# Editing a nanobody against MmarC5_0742

The nanobody covers a surface where a helix lies beside a stretch of strand and loop on its target, the UPF0254 protein MmarC5_0742 of Methanococcus maripaludis. Every structure and binding outcome here is computed, not measured.

Target: MISVATAECFTHGKIGIKIHKMACGYRELEKDPNYGIINGNVFVMASMFLPSKKGIESILNVKLPEPDYVFKYSKAYTQENDILVAKMVANALKNKLKCNIAISSTAGVGKGAVCILTDNNEYVFTSDVYGDLIKGENILKRQTNGLNKSFDTFVEILKKEYGLK

Starting binder: EVQLVESGGGLVQPGGSLRLSCAASGFNFIIYIMSWVRQAPGKGLEWIGRILTFGTTNYNPSLESLVTISRDNSKNTLYLQMNSLRAEDTATYYCARLALTGDPRDDLHGLDVWGQGTTVTVSS

Numbering runs sequentially along each chain and follows no antibody scheme. At the start, binder residues I30 and I31 in CDR1, F54 in CDR2 and L100 in CDR3 cover the target's helical face from E80 to N91. Binder L52, T53, N58, P104 and R105 line the target's N120 to Y123 stretch. Each variant is built on the incumbent, the best design so far, and compared with it.

1. The interaction between the target and the I31M, F54H, D103F variant is predicted to suffer. Binder M31 trades target E80 for contact with K87. H54 hydrogen-bonds to target N91 but gives up the phenylalanine's packing against K87 and M88. F103 reaches target Y123 and T153, while binder R105 lets go of Y123. The losses may outweigh the gains, though no single edit can be blamed.

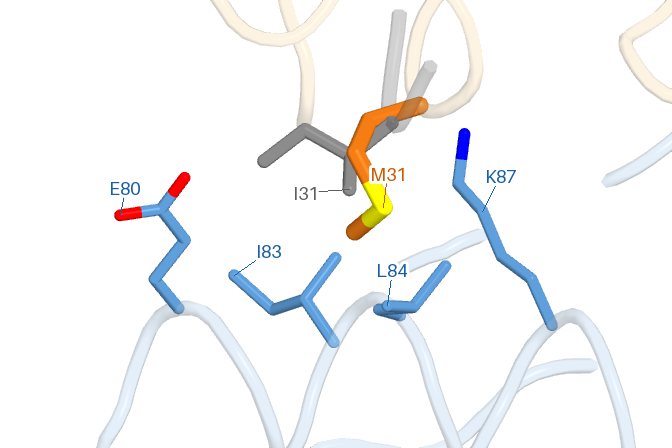
I31M beside target E80, I83, L84 and K87, with the old side chain gray, the new one orange and target residues blue. Throughout, dashed lines are the polar contacts of just the one model drawn; the text goes by what most predictions agree on, which may be fewer bonds.

2. Basically, I33H with N58Y and P104L pushes predicted binding far downward. In the incumbent, I33 grazes target K87 and E122, N58 hydrogen-bonds to the backbone of target N120, and P104 rests on target Y123. The variant cannot be placed reliably, so there are no new contacts to explain the drop.

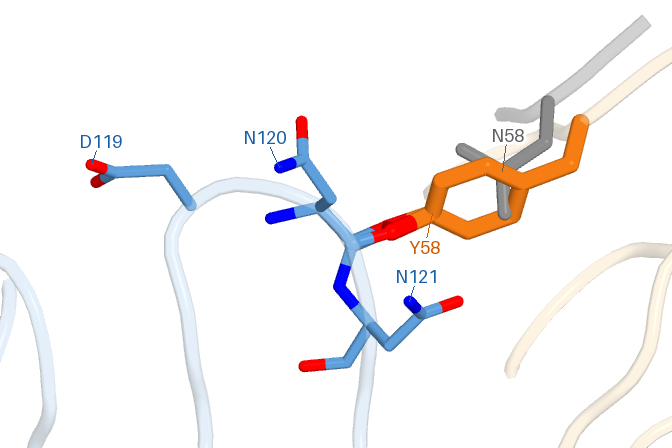
N58Y with target D119, N120 and N121.

3. Grafting L52G onto the incumbent improves its modelled grip on the target. The CDR2 leucine lies against target N121 and E122, whereas glycine only brushes E122. Hydrogen bonds appear elsewhere, from binder R50 to target N121 and from binder N28 to target E80. Removing the side chain plausibly gives the loop the room or flexibility to settle better. L52G is carried forward.

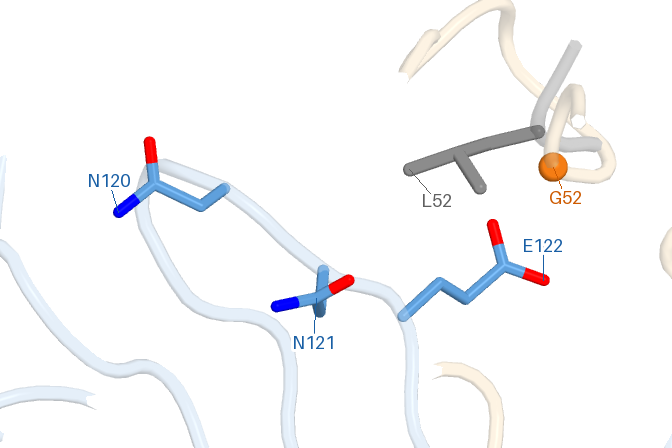
L52G with target N120, N121 and E122.

4. After N28P, T57A and T101F, the binder is predicted to bind tighter. In CDR3, T101 has no lasting contact, but F101 lies across target I83, V124, F125 and T126, a largely nonpolar patch that suits an aromatic ring. P28 replaces the hydrogen bond to target E80 with packing, and position 57 has no steady partner either way. Binder P104 also gains target N121 and E122. All three edits are kept, though this variant cannot apportion the credit.

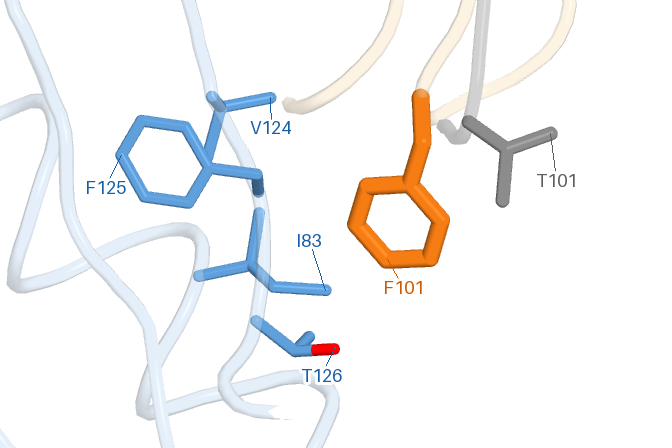
T101F with target I83, V124, F125 and T126.

5. The modelled interaction between the target and the F101T variant suffers. Threonine vacates the patch that the ring covers, binder L100 leaves target I83, and binder P104 leaves target N121 and E122. This reversion isolates F101 as a contributor and suggests that it also steadies its CDR3 neighbours. F101 stays.

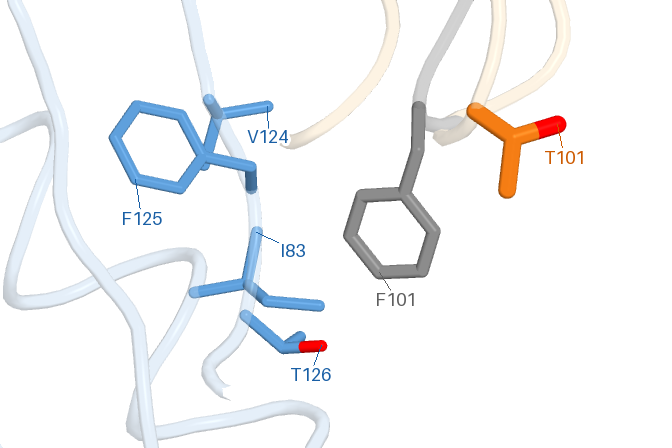
F101T with target I83, V124, F125 and T126.

6. Together, I33R, L100R and F101Y push predicted binding sharply downward. In the incumbent, I33 touches target E122, while L100 and F101 share target I83. The variant has no dependable bound arrangement. Long, charged arginines may fit poorly where nonpolar side chains sat, but the cause is unresolved.

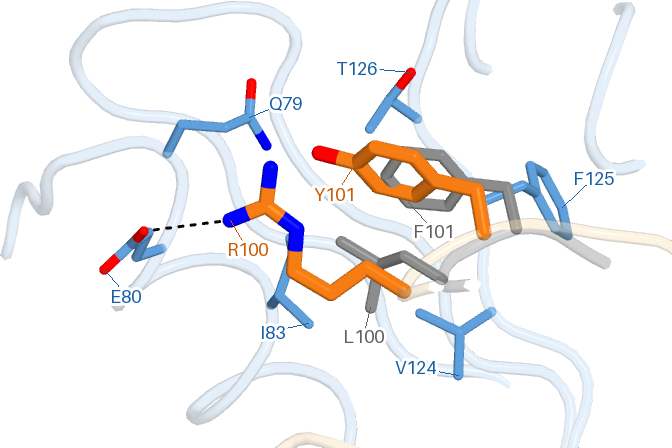
F101Y and L100R with target Q79, E80, I83, V124, F125 and T126.

7. Grafting G102A onto the incumbent leaves its predicted grip about unchanged. Neither glycine nor alanine at this CDR3 position holds a steady contact, so the added methyl seems tolerated but idle. The edit is not kept.

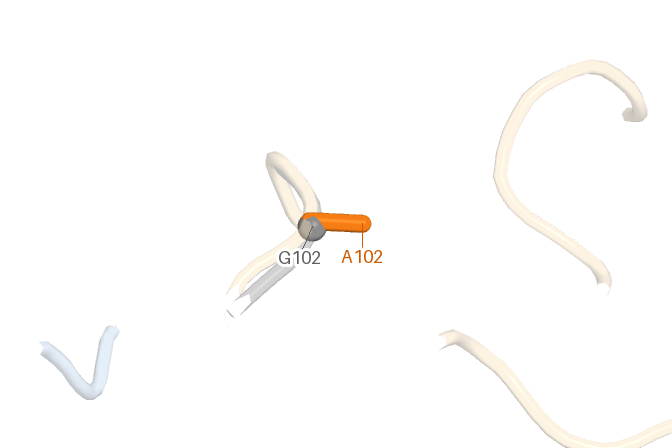
G102A, with no target residue near enough to draw.

8. After F54Q, the binder is expected to bind much more loosely. The CDR2 ring lies on target K87, M88 and N91. Glutamine instead hydrogen-bonds to N91 and N95 and touches K94 and L117. The binder shifts, and its P28, I30 and I31 lose target E80, L84 and I83, respectively, although I31 finds new partners. The ring appears to hold the binder in register along the helix in a way that the new hydrogen bonds do not.

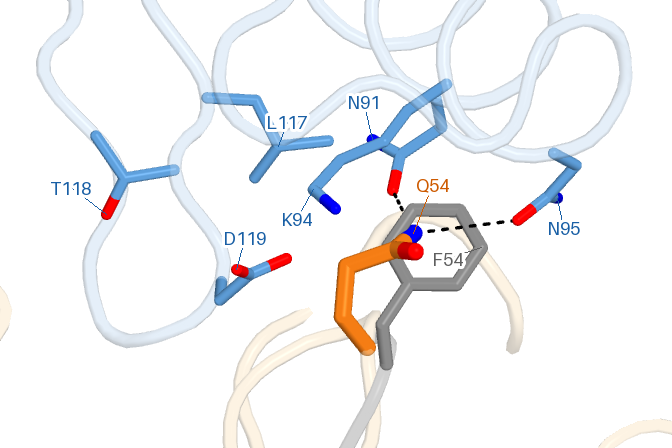
F54Q, with the binders superimposed, beside target N91, K94, N95 and L117.

9. The computed interaction between the target and the D107Y variant is essentially unaffected. Neither side chain at this CDR3 position engages the target steadily. Elsewhere, binder T56 gains target L117 while other contacts lapse, including that of binder L100 with target I83, with no evident net effect. D107 stays.

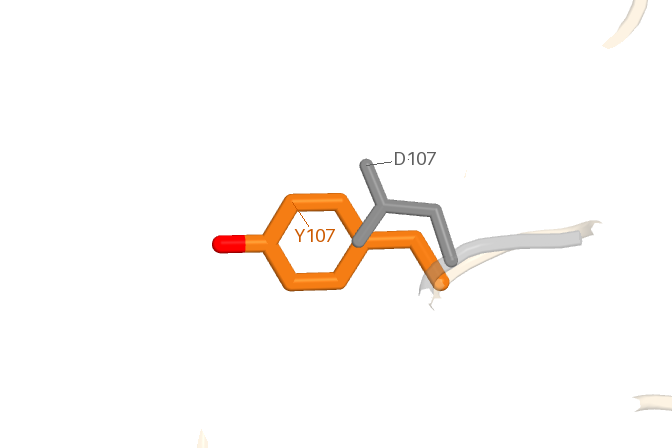
D107Y, with no target residue near enough to draw.

10. Basically, N58H moves predicted binding neither up nor down. In CDR2, histidine keeps the hydrogen bond to the backbone of target N120 and also leans against that residue. The extra contact with this loop brings no clear benefit, and the incumbent stands.

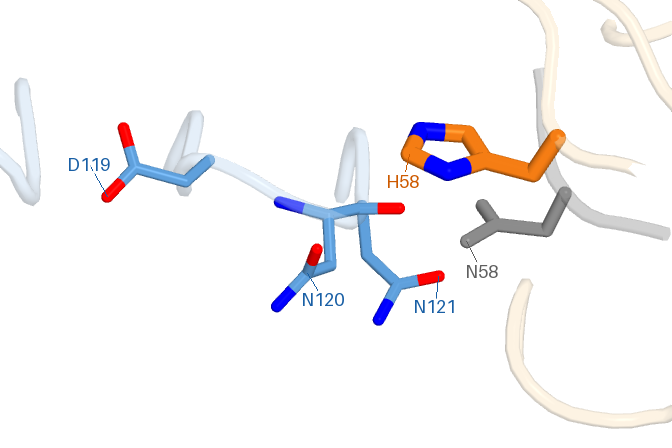
N58H with target D119, N120 and N121.

11. Grafting N58A onto the incumbent slightly improves its modelled grip. Alanine gives up the hydrogen bond and only skims target N120. That bond therefore looks dispensable, perhaps because water satisfies these polar groups about as well. The contacts do not explain the small gain itself. N58A is carried forward.

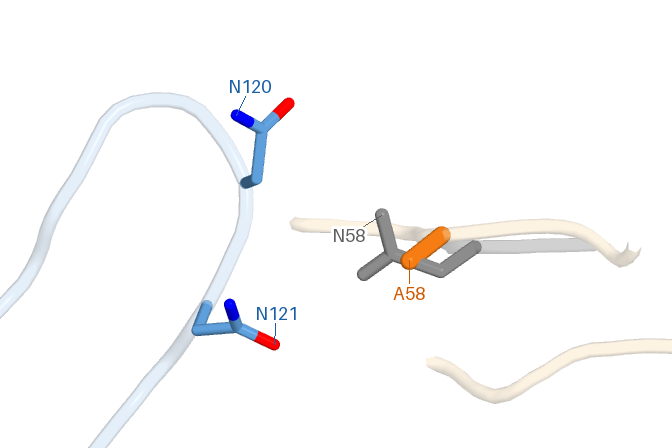
N58A with target N120 and N121.

12. After I33R, L100I and F101Y, the binder is predicted to bind far more loosely. Yet I100 and Y101 keep their predecessors' partners, and R33 adds a hydrogen bond to the backbone of target E122. Binder I31 loses target I83, but the contacts hardly account for so large a drop. Burying a charge or a hydroxyl may be costly. I33R and F101Y also occur together in variant 6, so their effects cannot be separated.

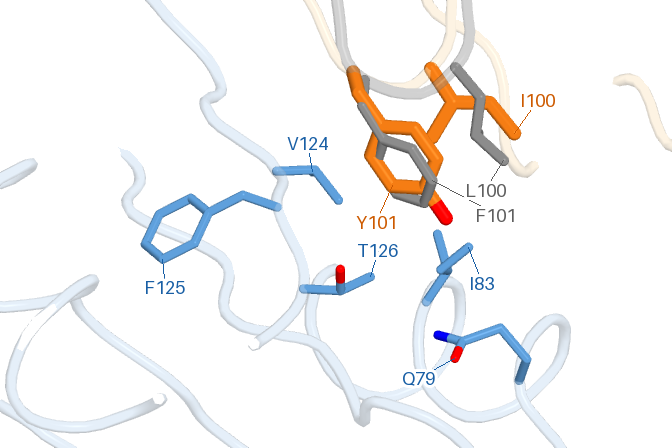
F101Y and L100I with target Q79, I83, V124, F125 and T126.

13. The predicted interaction between the target and the G102A variant, now built with A58 in place, is about the same as the incumbent's. Again neither residue makes a lasting contact, and glycine is retained.

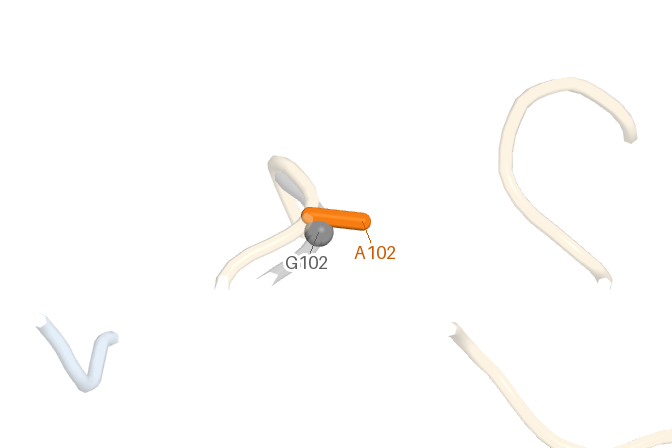
G102A in close-up, with no target residue within drawing range.

14. In combination, I31Y, Y32W and F54M push computed binding steeply downward. In the incumbent, I31 sits against target I83 and L84, Y32 grazes target K87, and F54 covers target K87, M88 and N91. No trustworthy placement emerges for the variant. Enlarging CDR1 while removing the CDR2 ring may spoil the fit to the helix.

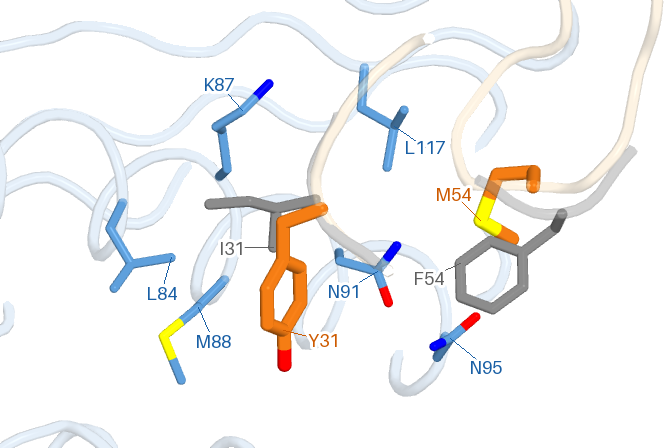
I31Y and F54M, with the binders superimposed, beside target L84, K87, M88, N91, N95 and L117.

15. Grafting I31Y, F54Q and P104N onto the incumbent greatly loosens its predicted grip. Y31 leaves target I83 for M88 and N91, and Q54 moves to target K94 and L117 while hydrogen-bonding to N91. N104 exchanges target Y123 for hydrogen bonds with the backbone of E122. The binder shifts, and its P28 and I30 lose their partners as in variant 8. F54Q could thus explain much of the loss, though the other edits may contribute.

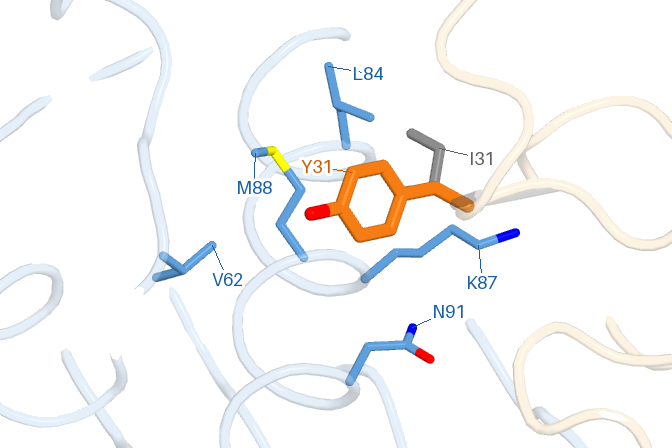
I31Y, with the binders superimposed, beside target V62, L84, K87, M88 and N91.

The best design overall is variant 11, which carries N28P, L52G, T57A, N58A and T101F. It is predicted to bind far better than the starting design, and its interface is modelled with confidence.

Final binder: EVQLVESGGGLVQPGGSLRLSCAASGFPFIIYIMSWVRQAPGKGLEWIGRIGTFGTAAYNPSLESLVTISRDNSKNTLYLQMNSLRAEDTATYYCARLALFGDPRDDLHGLDVWGQGTTVTVSS

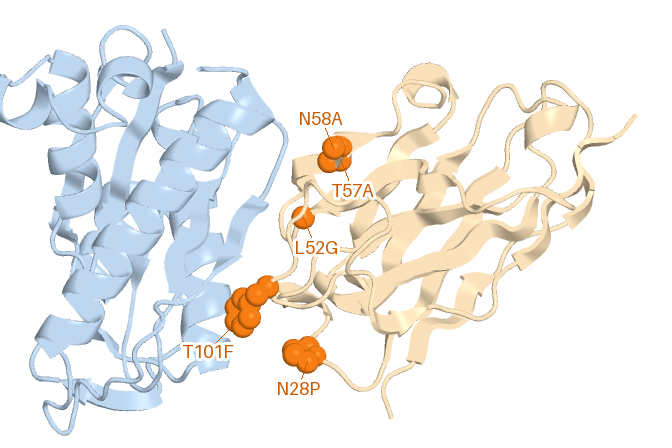
The final complex, with the target pale blue, the binder pale orange and side chains that differ from the start as orange spheres.

The predictions favor a binder that covers the target's helix and neighbouring strand with nonpolar side chains. The best-supported choices are phenylalanine at binder position 54, against target K87, M88 and N91, and phenylalanine at 101, spanning target I83 and V124 to T126. Binder P28, I30, I31 and L100 complete the cover of the helix, I33, T56, P104 and R105 line the strand and loop, and R50 and T53 supply hydrogen bonds, though none of these is tested alone. Near the target's N120 to E122 stretch, small residues are favored: glycine at binder position 52 and, slightly, alanine at 58. The edits tried at 102 and 107 make little difference.

The predictions disfavor exchanging either phenylalanine for a smaller polar residue, even where new hydrogen bonds form. They also disfavor the combinations that replace I31 with methionine or tyrosine, or I33 with histidine or arginine, although the blame within those combinations remains uncertain.